# Nanobody designs against a Devosia LprI-like protein

The target is the lysozyme inhibitor LprI-like N-terminal domain-containing protein from Devosia.

Target sequence: MLKRYLFVLPMLLLISPGQADDVLDELSARSHVPVGELEDILADCETTQMAMNLCAFYDFVEADMNLEKIVQDNAEGMSKTETKAHLDEIAAWRSEAEGECNAAADEEAEGGSMRPMVYSYCMQEKLDQRATEEVEG

Starting nanobody, numbered sequentially along the chain: QVQLVESGGGLVQPGRSLRLSCAASGYIRIIYSMAWYRQAPGKQRELVASITIFGRTNYADSVKGRFTISRDNGKNTVYLQMNSLKPEDTAVYYCNVNWRDYWGQGTQVTVSS

This is the structural model for those sequences.
């Protein structure tokens, strides 16, 4: 599985004022929901389970983009070989995290409509934790 | 803008109890996880206890059996009942939501004879 590291390319542009817009754009791309509809849904997260799931997905995407930015920043001090090794390590860690969060979501949601919300917050926690380790290491 | 307000700290003797509370306001997304962290002078902030919207809890080994976390989802408030307090529990206690880097001023707990 190649995650494509799509978030690495936007980091080269040093996008500042549109960072909140960048999360919404990425959420739109991943969810296939137009930005305008997402804005309406995100304004009131507790109206339906679908709204709760998308709001949780926003928090997951935000954490994911933050980790990618930190990894990209850390790469500025690395050789090409070191960068590839670290990206491979991140990819392996991500695959394990995804497996753990799928298992947690299956256990907690038992096939119910809240499954995406449980998965998203499980992933957000792991992504935030990894981001902290990347900054400190 | 999320605001976190911790309260309930104080100076107490070893073996006594305290109950901390924290109200979260201004948060517009789902408050899925609420947690208590603590930071003693010269140490890194550490997780004490966490609780999910479904009521599943996690505790640091050093506090298991002595501390109980609970939450009131209708008030966006998390509580920490701290029993059998030890000098090692002395720290500033902070609440946290959804593992985000948003922190209040915290509440000081000092356990001393």

All structures and binding outcomes here are computed predictions, with no experiment behind them.

## Design 1

The binder takes two substitutions, Arg29 to Val in CDR1 and Asn98 to Tyr in CDR3. Arg29 lies against target Tyr58 and forms a salt bridge with Asp59, while Asn98 has a backbone hydrogen bond with target Gln124.

Predicted affinity falls far below that of the starting design, which remains the current lead. No reliable pose emerges. Valine cannot form the salt bridge, and the bulky tyrosine may add crowding.

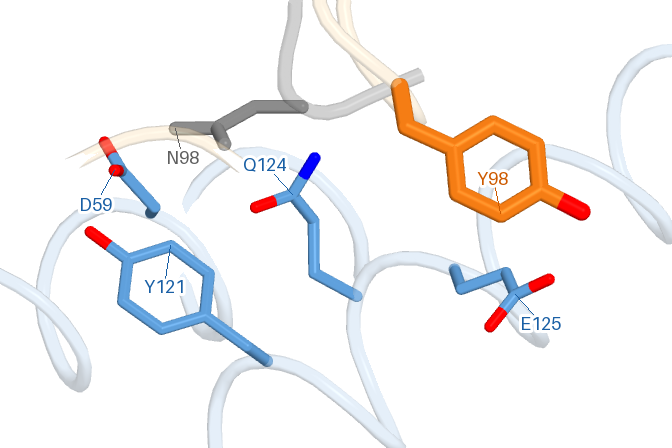
Asn98 to Tyr on the earlier pose, near target Tyr121 and Gln124, with the old side chain gray, the new one orange and target residues blue. Only one of the repeated predictions is pictured each time, with dashes for its possible hydrogen bonds; some don't hold up in repeat predictions, and the text doesn't count them.

## Design 2

Binder Arg29, the partner of target Tyr58 and Asp59, goes to Lys. Tyr32, which rests on target Tyr121 from CDR1, goes to Asp.

With the current lead as the baseline, the pair sharply lowers predicted affinity, and the pose is uncertain. Lysine keeps the charge, but aspartate replaces an aromatic contact with a carboxylate that this acidic target may repel.

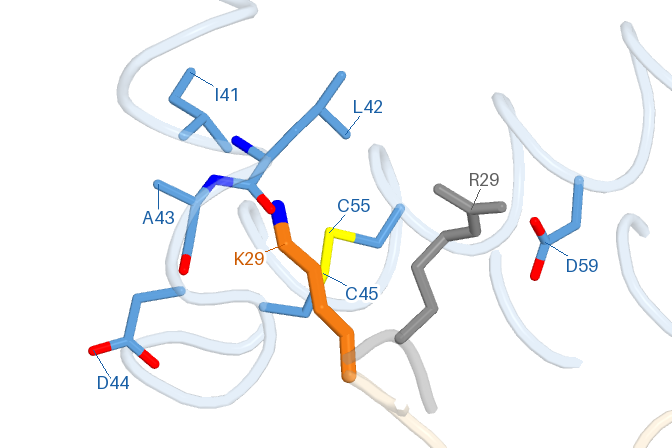
Arg29 to Lys on the earlier pose, near target Cys45, Cys55 and Asp59.

## Design 3

The binder's CDR2 takes Phe54 to Leu and Arg56 to Lys. Phe54 touches target Glu108, Met114 and Met117, and Arg56 packs and pairs with Glu108.

For this variant, predicted binding improves, and it becomes the current lead. Leu54 keeps Glu108 and Met114 but gives up Met117, while Lys56 preserves the salt bridge. With no new contact to explain the gain, an easier fit for the slimmer side chains is only a guess.

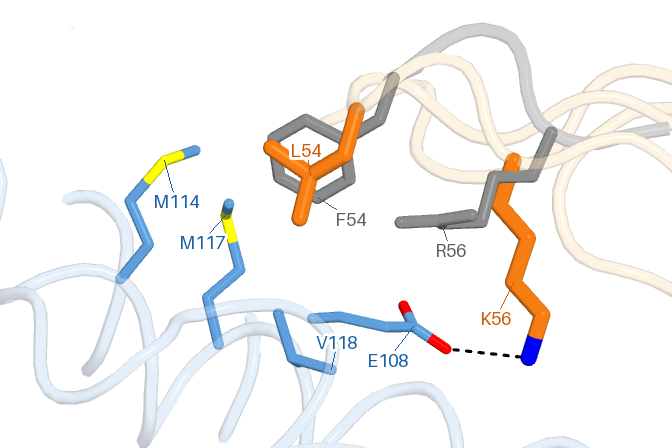
Phe54 to Leu and Arg56 to Lys, with target Glu108, Met114 and Met117.

## Design 4

The binder substitutions are Tyr32 to Arg and Asn98 to Phe. In the current lead, Tyr32 covers target Met117 and Tyr121, and Asn98 has its backbone bond with Gln124.

The model says these greatly weaken the interface, and it finds no dependable pose. A charge may suit the greasy patch poorly, and a ring at 98 may again be too large.

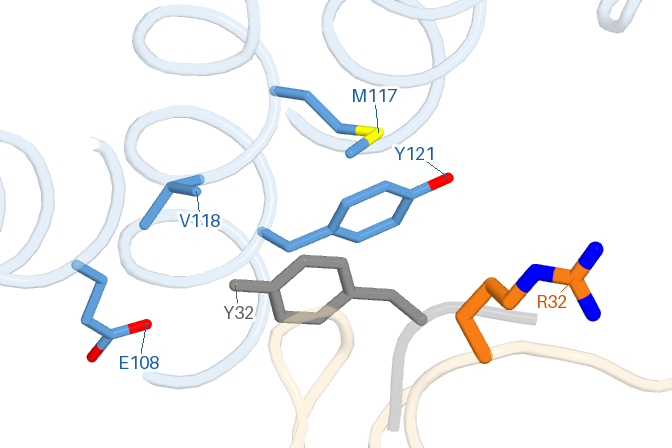
Tyr32 to Arg on the earlier pose, near target Met117 and Tyr121.

## Design 5

The binder takes Ile30 to Gly, Tyr32 to Ser and Leu54 to Ile. Ile30, in CDR1, contacts target Met52 and Tyr121. Tyr32 contacts Met117 and Tyr121, and Leu54 contacts Glu108 and Met114.

The variant's predicted affinity is much lower than the current lead's, with no settled pose. Glycine and serine probably leave too little side chain to cover the hydrophobic surface around target Tyr121.

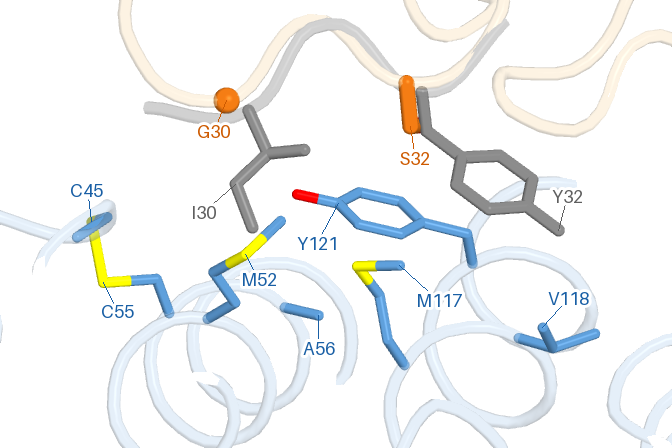
Ile30 to Gly and Tyr32 to Ser on the earlier pose, near target Met52, Met117 and Tyr121.

## Design 6

The binder takes Arg29 to Val, Ile30 to Met and Leu54 to Tyr. Arg29 runs along target Cys45, Cys55 and Tyr58 and pairs with Asp59. Ile30 touches Met52 and Tyr121, while Leu54 meets Glu108 and Met114.

Against the current lead, these cut predicted affinity heavily, and the binder cannot be reliably placed. Valine lacks arginine's reach and charge, though either accompanying substitution could contribute.

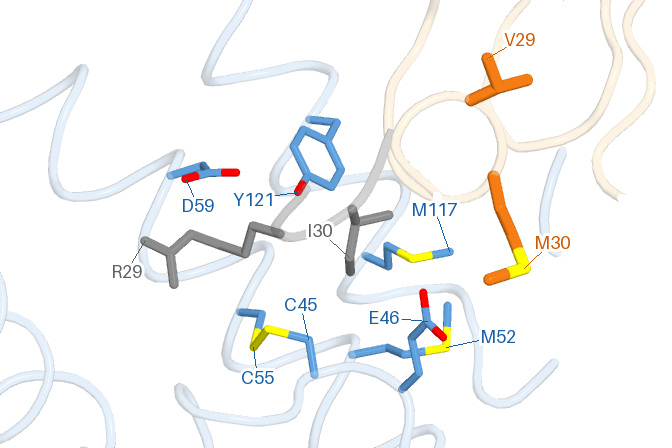
Ile30 to Met and Arg29 to Val on the earlier pose, near target Met52, Asp59 and Tyr121.

## Design 7

The binder takes Ile30 to Gln, Tyr32 to Phe and Leu54 to Lys. The old residues together cover target Met52, Glu108, Met114, Met117 and Tyr121.

Predicted binding deteriorates badly, and the binder docks differently. Gln30 touches target Tyr121 and makes a backbone hydrogen bond with Gln124. Phe32 moves to Gln124, Glu125 and Asp128, and Lys54 finds no lasting partner. Polar residues at 30 and 54 may loosen the hold on the target's methionines.

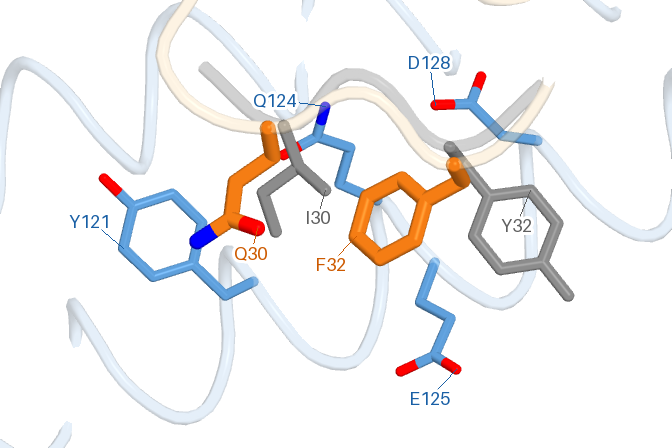
Tyr32 to Phe and Ile30 to Gln, with the old binder laid onto the new pose near target Tyr121, Gln124, Glu125 and Asp128.

## Design 8

Binder Leu54, against target Glu108 and Met114, goes to Val. Lys56, paired with Glu108, returns to Arg.

The model says the interface weakens relative to the current lead. The pose shifts, bringing binder Ile30 onto target Cys55. Arg56 keeps the salt bridge, but Val54 reaches only Met114, suggesting that valine is too short.

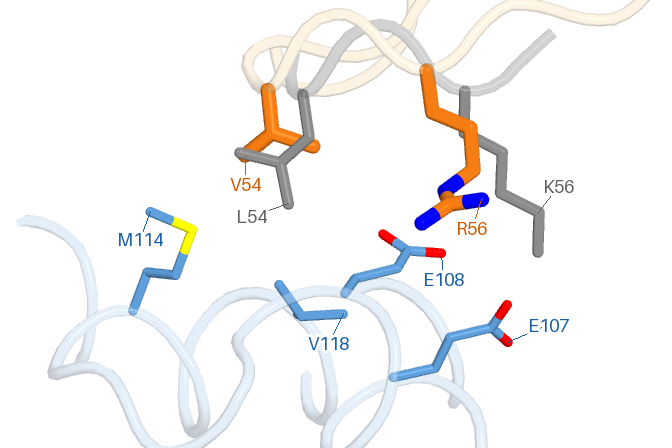
Leu54 to Val and Lys56 to Arg, with target Glu108 and Met114.

## Design 9

The binder takes Ile30 to Val, Tyr32 to Phe and, in CDR3, Arg100 to Gly. Ile30 and Tyr32 share target Tyr121 and touch Met52 and Met117 respectively. Arg100 lies against target Gln124 and forms salt bridges with Glu62 and Asp128.

Predicted affinity drops far below the current lead's, and no trustworthy pose results. Glycine erases those salt bridges, a plausible cause, although both CDR1 residues are also trimmed.

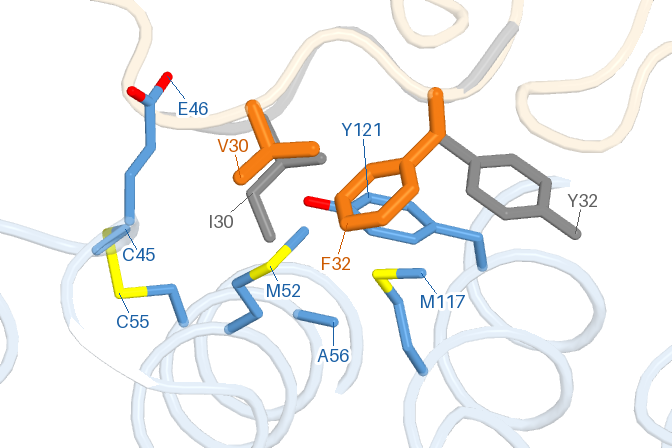
Tyr32 to Phe and Ile30 to Val on the earlier pose, near target Met52, Met117 and Tyr121.

## Design 10

The binder takes Ile30 to Val, Lys56 to Arg and Arg100 to Leu. Ile30 touches target Met52 and Tyr121, Lys56 pairs with Glu108, and Arg100 bridges Glu62 and Asp128.

Relative to the current lead, the set greatly lowers predicted affinity and leaves the pose unresolved. Leucine offers bulk but no charge, so it probably suits the acidic site poorly. The other substitutions may share the cost.

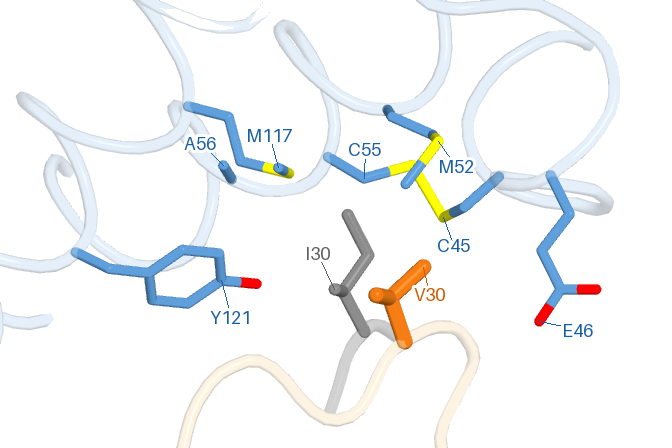
Ile30 to Val on the earlier pose, near target Met52 and Tyr121.

## Design 11

The binder takes Ile53 to Leu and Lys56 to Leu in CDR2, and Trp99 to His in CDR3. Ile53 only grazes target Met117, and Lys56 pairs with Glu108. Trp99 spreads over target Tyr121, Gln124 and Glu125, hydrogen-bonding to the last.

Predicted binding improves, and this becomes the current lead. Leu53 settles onto Met117, Leu56 touches Glu108 without a salt bridge, and His99 keeps only its packing against Glu125. Binder Ile30 gains target Cys55, and binder Thr52 now packs and hydrogen-bonds with Glu108. Better seating of CDR1 and CDR2 may outweigh the lost contacts.

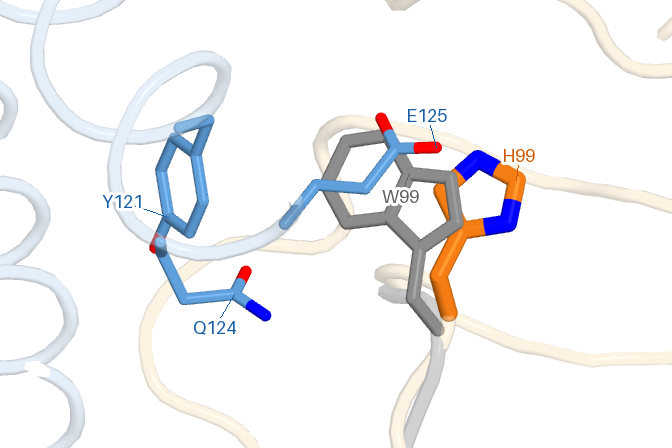
Trp99 to His, with target Tyr121, Gln124 and Glu125.

## Design 12

Binder Tyr27, which brushes target Leu42 from CDR1, goes to Asp. Leu53, against target Met117, returns to Ile.

The model says the interface becomes much weaker than the current lead's, with no reliable pose. Earlier leads tolerate Ile53, so the added negative charge or a disturbed CDR1 may matter. These light contacts alone do not explain the size of the loss.

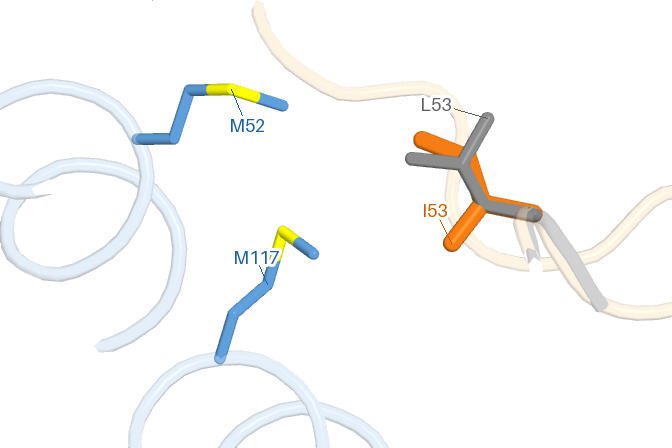
Leu53 to Ile on the earlier pose, near target Met52 and Met117.

## Design 13

The binder takes Ile30 to Val, Tyr32 to Trp and Leu53 to Tyr. Ile30 now sits among target Cys45, Met52, Cys55 and Tyr121. Tyr32 covers Met117, Val118 and Tyr121 and hydrogen-bonds to Glu108, while Leu53 touches Met117.

Predicted affinity is far below the current lead's, and the pose shifts. Val30 loses the cysteines but adds a backbone hydrogen bond with Tyr121. Trp32 keeps the packing without the Glu108 bond, and Tyr53 moves to Met52 and Met114. Binder Arg29 loses a salt bridge with target Glu62, and Thr52 leaves Glu108. The larger rings may push the loops out of position.

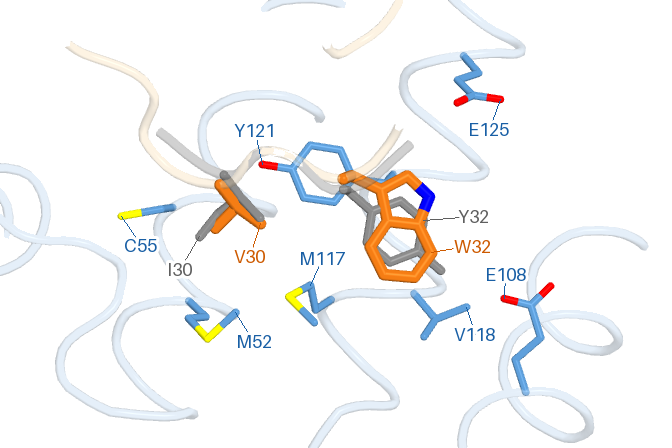
Ile30 to Val and Tyr32 to Trp, with target Met52, Met117, Val118 and Tyr121.

## Design 14

The binder takes Arg29 to Lys and Leu54 to Gly. Arg29 lines target Cys45, Cys55 and Tyr58 and pairs with Asp59 and Glu62. Leu54 touches Glu108 and Met114.

With the current lead as the baseline, predicted affinity falls steeply. Lys29 retains only the Asp59 salt bridge, and Gly54 only makes a backbone hydrogen bond with Glu108. Binder Thr52 also stops packing against Glu108. Polar links apparently cannot replace the lost packing.

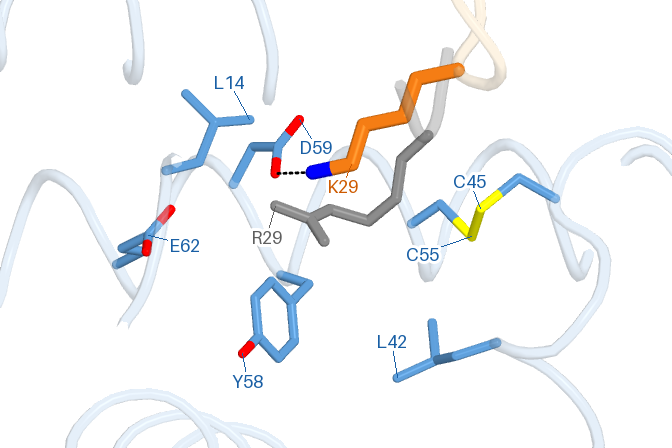
Arg29 to Lys, with target Cys45, Cys55, Tyr58, Asp59 and Glu62.

## Design 15

Binder Ile30, among target Cys45, Met52, Cys55 and Tyr121, goes to Leu. His99, against target Glu125, goes to Arg.

Predicted binding deteriorates from the current lead. Leu30 trades the cysteines for Glu46 and Met117, keeps Met52 and Tyr121, and adds a backbone hydrogen bond with Tyr121. Arg99 adds a salt bridge to its Glu125 contact, but binder Thr52 loses its hold on target Glu108. The new bonds may come at the expense of overall fit.

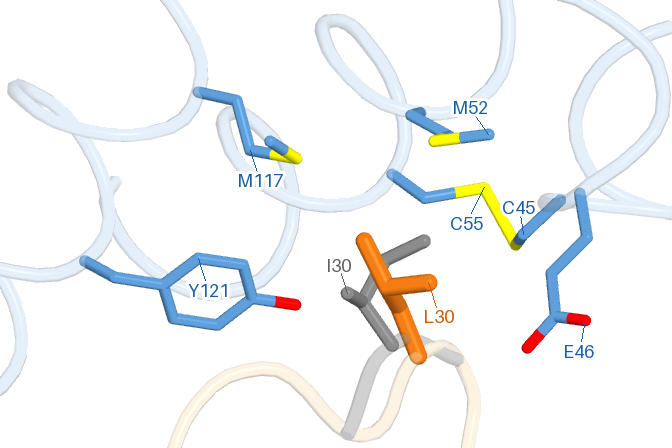
Ile30 to Leu, with target Cys45, Glu46, Met52, Cys55, Met117 and Tyr121.

## Design 16

The binder's CDR2 takes Thr52 to Asn and Leu56 to Lys. Both old residues touch target Glu108, and Thr52 also hydrogen-bonds to it.

The model says the pair strengthens the interface, making this the current lead. Asn52 keeps the hydrogen bond without the packing, and Lys56 restores the salt bridge. Binder Leu54 gains target Val118, while Tyr32 loses Val118 and its Glu108 bond. An amide and a positive charge together plausibly suit the carboxylate better.

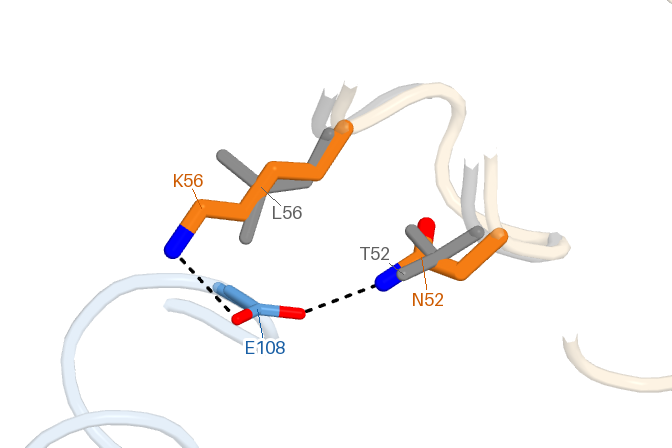
Thr52 to Asn and Leu56 to Lys, with target Glu108.

## Design 17

Binder Lys56, paired with target Glu108, goes to Arg. Arg100, which bridges target Glu62 and Asp128 and lies against Gln124 and Asp128, goes to Gly.

Predicted affinity is far lower than the current lead's, and the pose is uncertain. Arg56 can pair with Glu108, as earlier designs show, so losing Arg100 is the likelier cause.

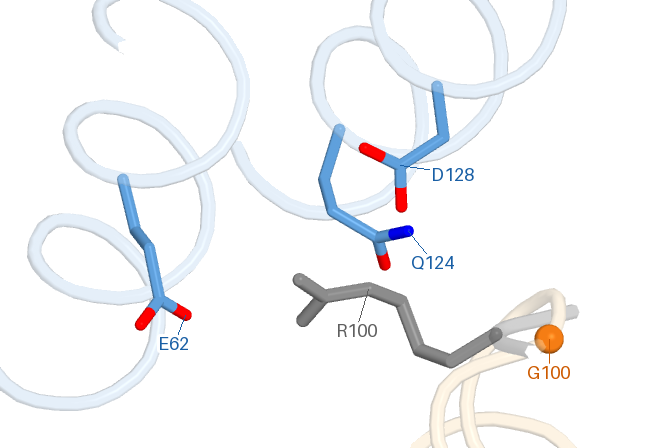
Arg100 to Gly on the earlier pose, near target Glu62, Gln124 and Asp128.

## Design 18

The binder takes Leu53 to Asn and His99 to Asn. Leu53 rests on target Met117, and His99 on Glu125.

Against the current lead, these lower predicted affinity greatly, leaving no dependable pose. A polar amide is probably a poor partner for methionine, and Asn99 may cover Glu125 less well than a ring.

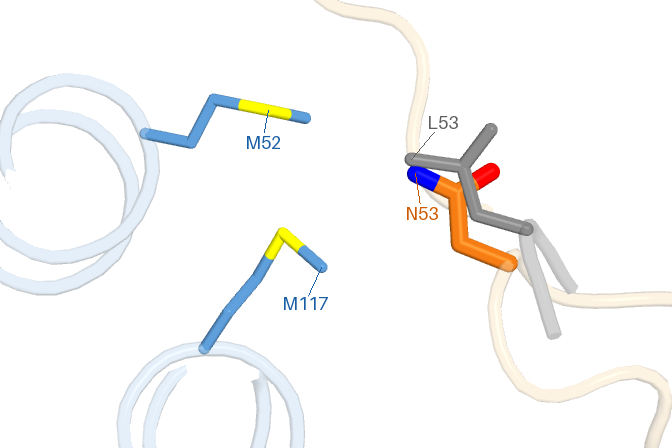
Leu53 to Asn on the earlier pose, near target Met52 and Met117.

## The final design and what the target wants

Design 16 is the best overall, with a confidently modelled interface and much better predicted binding than the start. It carries Thr52 to Asn, Ile53 to Leu, Phe54 to Leu, Arg56 to Lys and Trp99 to His.

Final sequence: QVQLVESGGGLVQPGRSLRLSCAASGYIRIIYSMAWYRQAPGKQRELVASINLLGKTNYADSVKGRFTISRDNGKNTVYLQMNSLKPEDTAVYYCNVNHRDYWGQGTQVTVSS

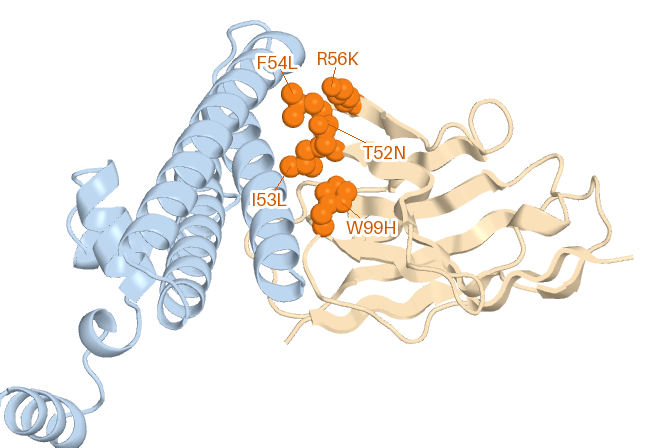
The final complex, with the target pale blue, the binder pale orange and side chains that differ from the start as orange spheres.

No substitution appears alone, so preferences at individual positions are inferences. The predictions favor hydrophobic packing on the target's helices, supported by positive charges at its acidic residues. Binder Ile30 and Tyr32 cover target Met52, Cys55, Met117 and Tyr121, and every design replacing either fares worse. Leucines suit binder positions 53 and 54, reaching target Met117, Met114 and Val118.

Among the charges, the predictions favor binder Arg29, which pairs with target Asp59 and lines Cys45, Cys55 and Tyr58, and Arg100, which bridges Glu62 and Asp128. Target Glu108 is best served by binder Asn52 with Lys56, although that salt bridge appears dispensable. In CDR3, Asn98 holds target Tyr121 and Gln124, and the compact His99 ring suffices against Glu125.

The predictions argue against removing either arginine, adding acidic residues to CDR1, placing aromatic rings at 98, or putting polar or very small side chains on the hydrophobic patch. They also give no reason to chase an extra hydrogen bond or salt bridge at the cost of packing.